# Side-chain replacements in an antibody Fv against a Christensenella HPt domain-containing protein

Target, an HPt domain-containing protein from Christensenella: MNREKLIAAGIDYDDGLKRMSGNEALYEKFLIKFLQDDNIHILGKSGQVDTDTVFRAVHTLKGVSATLGIKELAEACDVICKKIRAGETDYELNEVYRRYGNVAQAIEAEVK

Starting antibody Fv: VH: QITLKESGPTLVKPTQTLTLTCTVSGFSLTSYDVHWIRQPPGKALEWLGVIDTDGDAWYNAAFMSRLTITKDNSKNQVVLTMNNMDPVDTATYYCARQVALLLFFEYWGQGTLVTVSS VL: DIQMTQSPSSLSASVGDRVTITCKASQDIEKDLAWYQQKPGKAPKLLIYDADKRHTGVPDRFSGSGYGTDFTFTISSLQPEDIATYFCQQYYIFPPTFGQGTKLEIK

Predicted starting complex, target first:
Amino acid sequence: MNREKLIAAGIDYDDGLKRMSGNEALYEKFLIKFLQDDNIHILGKSGQVDTDTVFRAVHTLKGVSATLGIKELAEACDVICKKIRAGETDYELNEVYRRYGNVAQAIEAEVK
Amino acid sequence: QITLKESGPTLVKPTQTLTLTCTVSGFSLTSYDVHWIRQPPGKALEWLGVIDTDGDAWYNAAFMSRLTITKDNSKNQVVLTMNNMDPVDTATYYCARQVALLLFFEYWGQGTLVTVSS
Amino acid sequence: DIQMTQSPSSLSASVGDRVTITCKASQDIEKDLAWYQQKPGKAPKLLIYDADKRHTGVPDRFSGSGYGTDFTFTISSLQPEDIATYFCQQYYIFPPTFGQGTKLEIK
Repeated sequence: MNREKLIAAGIDYDDGLKRMSGNEALYEKFLIKFLQDDNIHILGKSGQVDTDTVFRAVHTLKGVSATLGIKELAEACDVICKKIRAGETDYELNEVYRRYGNVAQAIEAEVK
Repeated sequence: QITLKESGPTLVKPTQTLTLTCTVSGFSLTSYDVHWIRQPPGKALEWLGVIDTDGDAWYNAAFMSRLTITKDNSKNQVVLTMNNMDPVDTATYYCARQVALLLFFEYWGQGTLVTVSS
Repeated sequence: DIQMTQSPSSLSASVGDRVTITCKASQDIEKDLAWYQQKPGKAPKLLIYDADKRHTGVPDRFSGSGYGTDFTFTISSLQPEDIATYFCQQYYIFPPTFGQGTKLEIK
């Protein structure tokens, strides 16, 4: 995968690679598997599922994003987690979707 | 109900090859990675390796020269092969399933004790 | 590889006691830490992930805290069924690595 293109999309490639002990093949495999992560699809149904289900999905997506070096998405997820913990019901997932979309598109372009 | 179960020999002689099978139920090997983890008696757990949904395997560097993980998706089986067994390899061997893309483990098999002795 | 060191190696406590176990990572792992309970002859059971999040169905008396290198696992009021060995595990850097365990006994 092209490191500079991934970084431009919000993937801190060097941080994610460090977490994979410098194994590029392993890290890039996990980036591809990120496209298959079910949590973003659960969030797409947020009006159809309860708040606890939304919280678990966004909290897991935060953890996965952080592990892969997708820091801005992890931060967007953290904002939602904090709002749900505070009892807010008017949180918006727009920033999560935008950050996910940018990252997903960049990964897809690299695997064609 | 999600289950994993290890099977294979319980006694192996030094220098022999160990083959263990993990049989899974309640989920597809095309959808989830499966890991092998062992625990020597009275010691810490040691992560051995993983086989991913595509059949690619990744190993702990300490074991990779003598370790092979394969699977058969249609039989729901993941197979651990470890060459050149030594008494220090005596351990309980577990298969486990990770949470999403995070390397911690929600479901474990019951484990199988493998003793390596003459 | 990241080394995980637990303290103490064993401890005895009475039913109702507050029990604290510590786990130290050889380098910064942020909060990518899990805690497991393992009863004799059984597989580990996941209790805590993300340093402080209880896994589904885990009683409220189990909690975790920490960030960076120093982590704490607490049982607020020890129950007879909590006799086990407890392990920490990091998942910050591949490969995942485990603490040596803390054996908990009831007096």

The site is mostly helical. Heavy-chain aspartates face target Lys29 and Lys33, and heavy-chain leucines rest on target Val64, while the light chain surrounds target Arg19 and reaches target His59. Numbering is sequential along each chain and follows no antibody scheme.

All structures and outcomes here are inferred from computational predictions rather than measured. Each variant is compared with the parent sequence, the best design up to that point.

## 1. Light-chain F94Q

Light-chain F94Q underperforms the parent sequence by a wide margin in silico. The CDR-L3 phenylalanine lies against target Met20 and Leu26, with backbone hydrogen bonds to target Arg19 and Ser21. With glutamine, no reliable complex is predicted, suggesting that a flexible polar side chain cannot replace this hydrophobic packing.

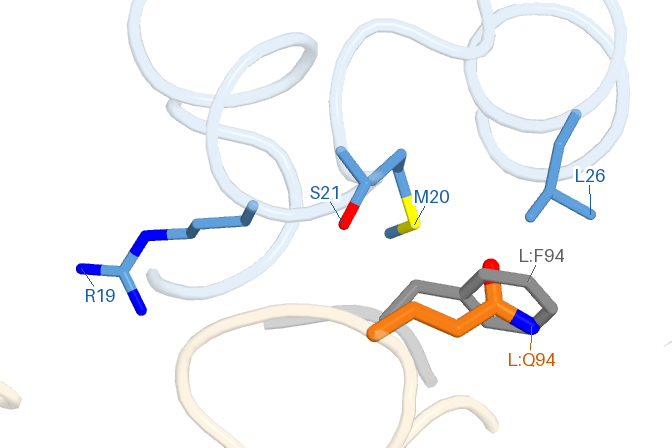
Light-chain F94Q, with the old side chain in gray, the new one in orange, and target Arg19, Met20, Ser21 and Leu26 in blue. Each close-up shows one of several predicted models, with close polar atoms joined by dashes; only those that persist from model to model count as bonds in the text.

## 2. Light-chain Y92K

In silico, light-chain Y92K underperforms severely. The original CDR-L3 tyrosine rests against target Arg19, whereas the lysine variant has no well-defined placement. Lysine removes a flat ring and brings a positive charge near the arginine, and both changes may contribute.

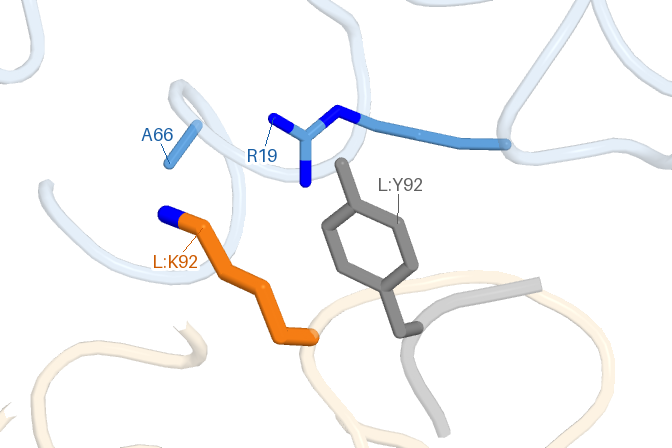
Light-chain Y92K beside target Arg19 and Ala66.

## 3. Heavy-chain D56N

The heavy-chain D56N variant greatly underperforms in silico. This CDR-H2 aspartate forms a salt bridge with target Lys29, and the modelled complex becomes uncertain without it. Asparagine is similar in size but neutral, which points to charge as the important property.

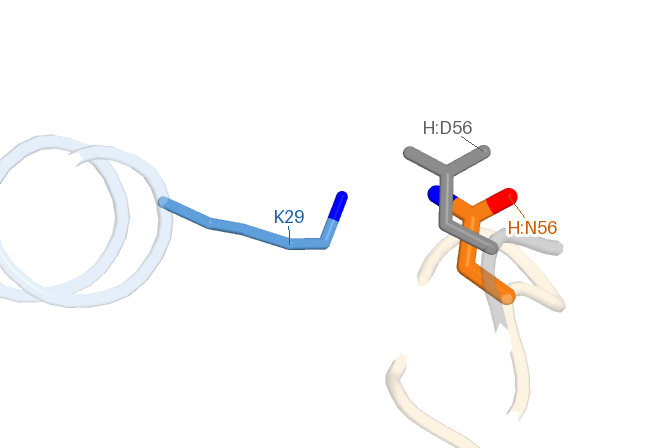
Heavy-chain D56N with target Lys29.

## 4. Light-chain F94Y

Light-chain F94Y underperforms heavily in silico. Tyrosine keeps the ring that meets target Met20 and Leu26, yet the variant cannot be placed with confidence. The added hydroxyl may be too polar or too bulky for this hydrophobic patch.

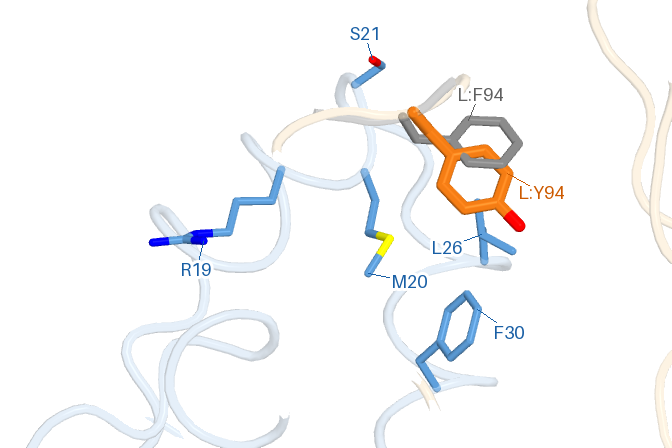
Light-chain F94Y among target Arg19, Met20, Ser21, Leu26 and Phe30.

## 5. Heavy-chain L101F

With heavy-chain L101F, the design underperforms by a large margin in silico. The CDR-H3 leucine nestles against target Lys33, Phe34 and Val64, while phenylalanine yields no dependable arrangement. Both residues are hydrophobic, so the likely difficulty is fitting a larger, rigid ring into space suited to a branched chain.

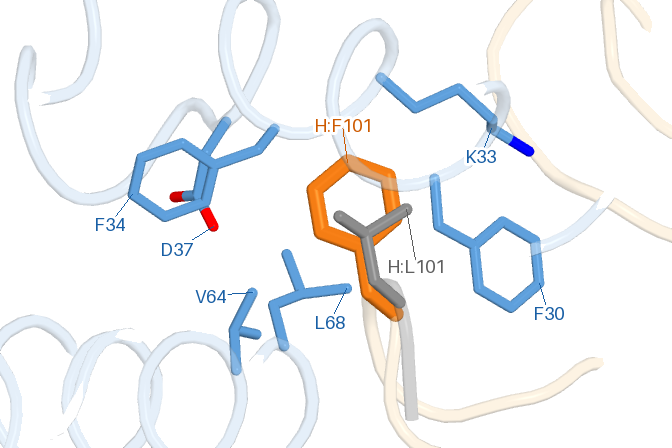
Heavy-chain L101F with target Phe30, Lys33, Phe34, Asp37, Val64 and Leu68.

## 6. Light-chain Y92R

The light-chain Y92R replacement underperforms the parent sequence in silico. Tyrosine's contact with target Arg19 gives way to an uncertain geometry. Arginine has a planar end group, but this positively charged group appears to be a poor substitute for a neutral aromatic ring.

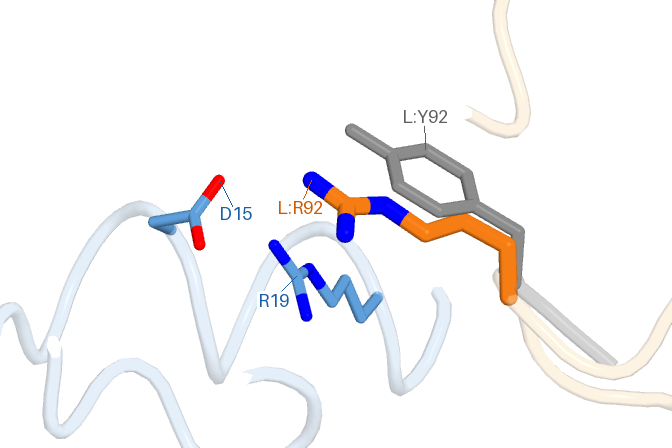
Light-chain Y92R near target Asp15 and Arg19.

## 7. Heavy-chain D33N

Heavy-chain D33N underperforms in silico. In the parent sequence, this CDR-H1 aspartate makes a salt bridge with target Lys33; the asparagine's contacts cannot be assigned reliably. An amide can still accept a hydrogen bond, so the missing negative charge is the probable cost.

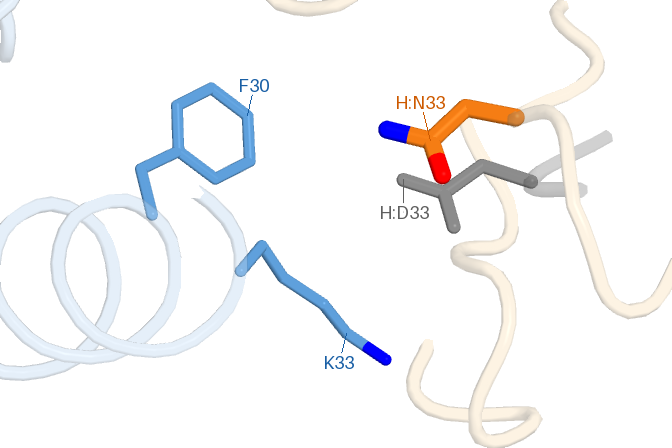
Heavy-chain D33N alongside target Phe30 and Lys33.

## 8. Light-chain H55E

Light-chain H55E outperforms the parent sequence in silico and is carried forward. Neither histidine nor glutamate makes a persistent target contact from this CDR-L2 position. Elsewhere, light-chain framework residue Tyr49 gains packing against target His59. The added negative charge may suit this basic site, but direct contacts do not explain the gain.

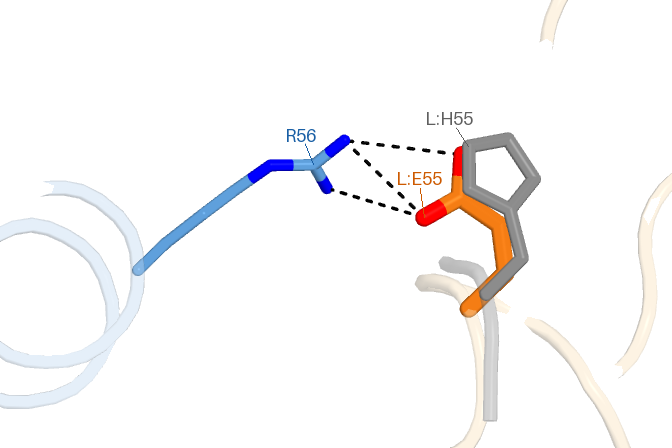
Light-chain H55E with target Arg56.

## 9. Heavy-chain D52Y

Against the new parent sequence, heavy-chain D52Y underperforms sharply in silico. The CDR-H2 aspartate forms a salt bridge with target Lys29 and touches target Lys33. Tyrosine leaves the complex poorly defined, plausibly because it removes a charge and adds bulk beside the two lysines.

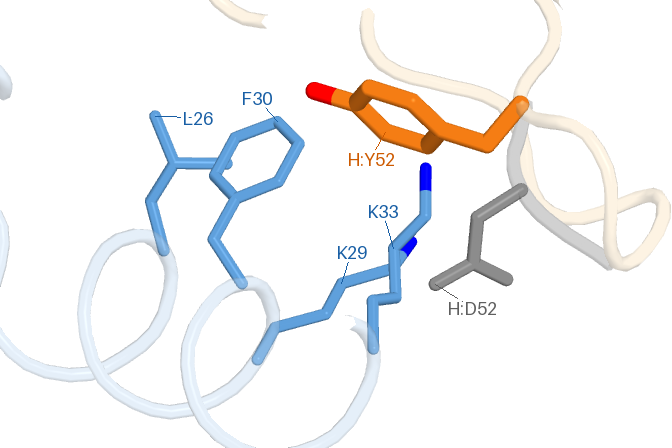
Heavy-chain D52Y with target Leu26, Lys29, Phe30 and Lys33.

## 10. Light-chain Y92Q

In silico, the light-chain Y92Q variant underperforms. Glutamine still lies against target Arg19, as tyrosine does, so contact alone seems insufficient. Together with the lysine and arginine variants, this suggests that the aromatic face matters, perhaps through a cation–π interaction.

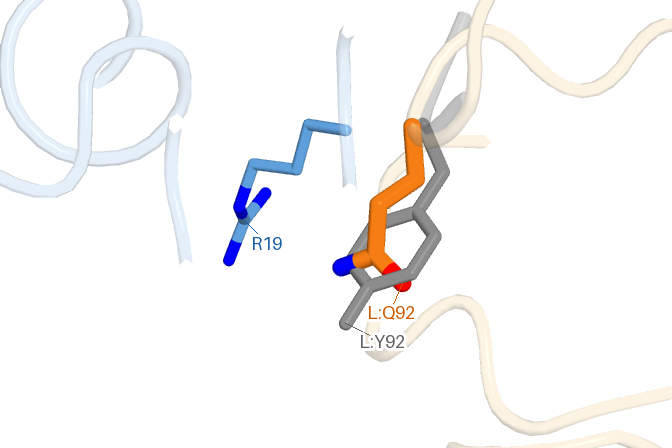
Light-chain Y92Q next to target Arg19.

## 11. Heavy-chain W58E

Heavy-chain W58E strongly underperforms the parent sequence in silico. The CDR-H2 tryptophan covers target Leu26 and Lys29, and no trustworthy placement emerges with glutamate. Although an acid could in principle pair with the lysine, this position appears to need a broad nonpolar surface.

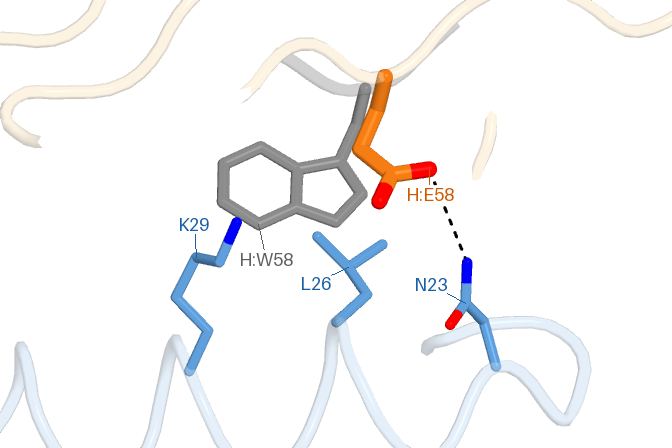
Heavy-chain W58E near target Asn23, Leu26 and Lys29.

## 12. Light-chain F94E

The design carrying light-chain F94E underperforms drastically in silico. Phenylalanine's packing against target Met20 and Leu26 is replaced by an unresolved interface. Burying a carboxylate there would be costly, and all three replacements at this position fit a preference for a wholly nonpolar side chain.

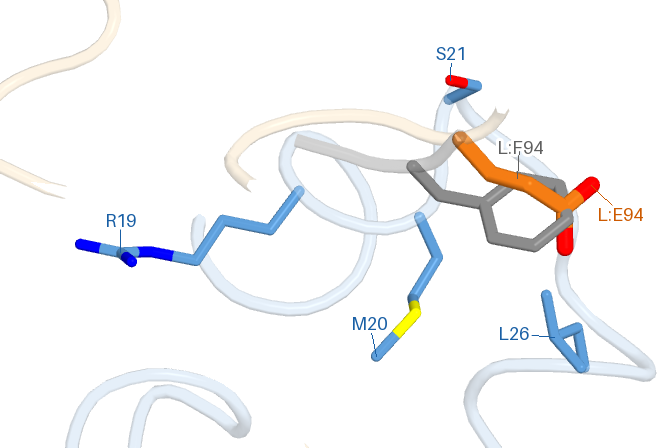
Light-chain F94E among target Arg19, Met20, Ser21 and Leu26.

## 13. Heavy-chain D56W

Heavy-chain D56W underperforms by a wide margin in silico. Tryptophan cannot reproduce the salt bridge to target Lys29, and the variant's position on the target is uncertain. A small amide and a large ring both fare badly here, consistent with a need for negative charge.

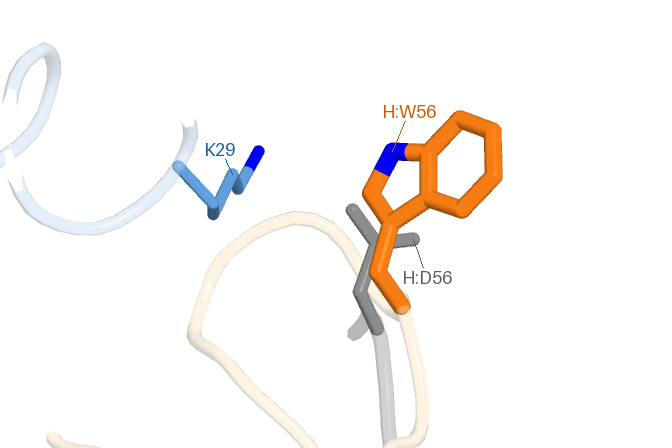
Heavy-chain D56W beside target Lys29.

## 14. Light-chain K53F

Light-chain K53F outperforms by a wide margin in silico and joins light-chain H55E in the parent sequence. The CDR-L2 lysine touches target His59 but sits near the like charge of target Arg85. Phenylalanine keeps the histidine contact and extends across target Phe55 and Arg56.

Salt bridges also appear from light-chain Asp50 to target Lys62 and from light-chain Asp52 to target Arg85, and light-chain Tyr92 gains a hydrogen bond to target Lys18. Broader packing and relief of repulsion probably both help, although this variant cannot separate them.

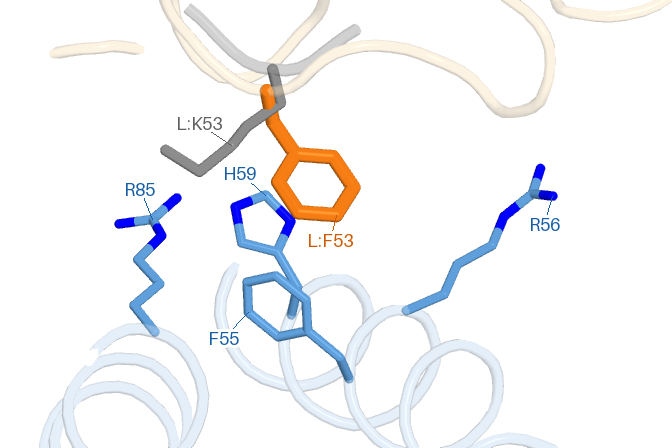
Light-chain K53F with target Phe55, Arg56, His59 and Arg85.

## 15. Heavy-chain L101Y

In silico, heavy-chain L101Y greatly underperforms the updated parent sequence. Leucine here contacts target Phe30, Lys33, Phe34 and Val64. Tyrosine retains only the lysine contact, adding a hydrogen bond to that residue's backbone. The links from light-chain Asp52 to target Arg85 and light-chain Tyr92 to target Lys18 also disappear. As with phenylalanine, the ring seems to fit poorly, and one new hydrogen bond apparently cannot offset the lost packing.

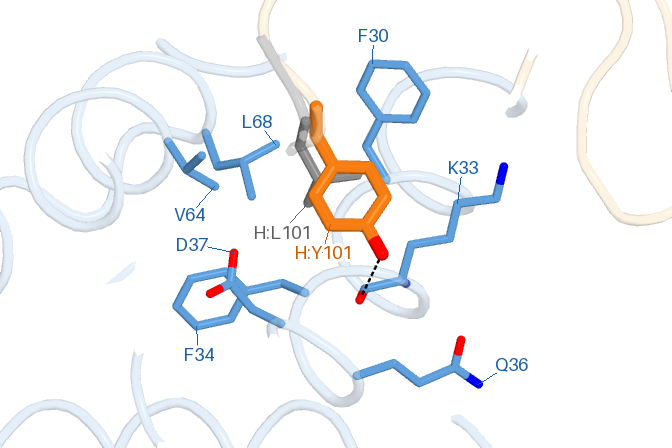
Heavy-chain L101Y amid target residues including Phe30, Lys33, Phe34 and Val64.

## 16. Heavy-chain V99F

The heavy-chain V99F variant outperforms in silico and becomes the parent sequence. The CDR-H3 valine only grazes target Thr60, whereas phenylalanine settles against it. Its longer reach probably fills spare room at the interface, and the gain comes despite a lost hydrogen bond between heavy-chain Thr53 and target Lys33.

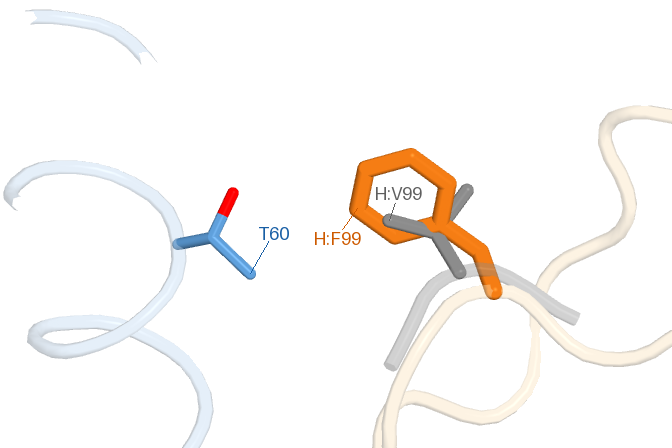
Heavy-chain V99F beside target Thr60.

## 17. Heavy-chain F99D

Heavy-chain F99D underperforms in silico, so phenylalanine stays. The ring's packing against target Thr60 is lost, and aspartate makes no lasting target contact. With the valine result, this suggests that reach and nonpolar surface matter here, even though acids suit other parts of the site.

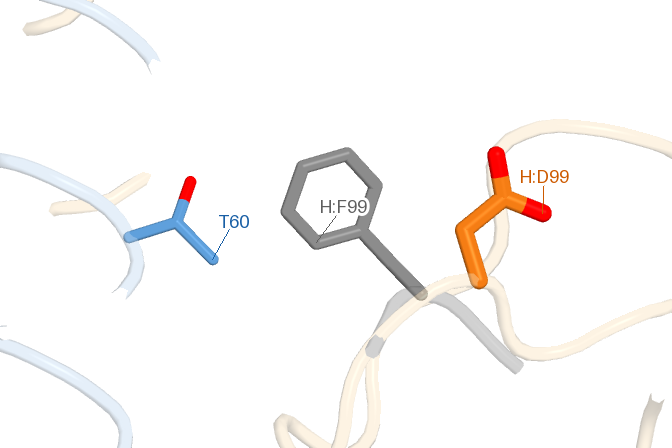
Heavy-chain F99D with target Thr60.

## Final design and interface preferences

The best design combines light-chain H55E, light-chain K53F and heavy-chain V99F, and it far outperforms the starting Fv in silico.

Final sequence: VH: QITLKESGPTLVKPTQTLTLTCTVSGFSLTSYDVHWIRQPPGKALEWLGVIDTDGDAWYNAAFMSRLTITKDNSKNQVVLTMNNMDPVDTATYYCARQFALLLFFEYWGQGTLVTVSS VL: DIQMTQSPSSLSASVGDRVTITCKASQDIEKDLAWYQQKPGKAPKLLIYDADFRETGVPDRFSGSGYGTDFTFTISSLQPEDIATYFCQQYYIFPPTFGQGTKLEIK

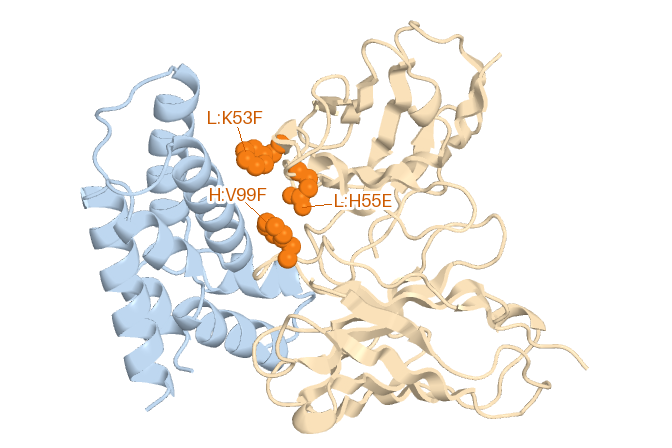
The whole final complex, with the target in pale blue, the binder in pale orange, and side chains that differ from the start as orange spheres.

The predictions favor acids placed directly opposite the target's basic residues. Heavy-chain Asp33 pairs with target Lys33, and heavy-chain Asp52 and Asp56 with target Lys29. Heavy-chain Asp54 and light-chain Glu30, Asp32 and Asp50 add modelled salt bridges that no variant tests. Glutamate is also preferred to histidine at light-chain position 55, without a steady contact.

Among these charges, the predictions favor closely fitted hydrophobic and aromatic groups. Light-chain Phe94 covers target Met20 and Leu26, light-chain Tyr92 meets target Arg19, and light-chain Phe53 spans target Phe55, Arg56 and His59. Heavy-chain Trp58 lies on target Ala25 and Leu26, heavy-chain Phe99 reaches target Thr60, and heavy-chain Leu101 fits among target Phe30, Phe34 and Val64.

For predicted binding, the changes to avoid are neutralizing the tested aspartates, adding polarity at light-chain position 94, exchanging the contacting rings for charged or polar side chains, placing lysine near target Arg85, and enlarging heavy-chain Leu101 to an aromatic residue.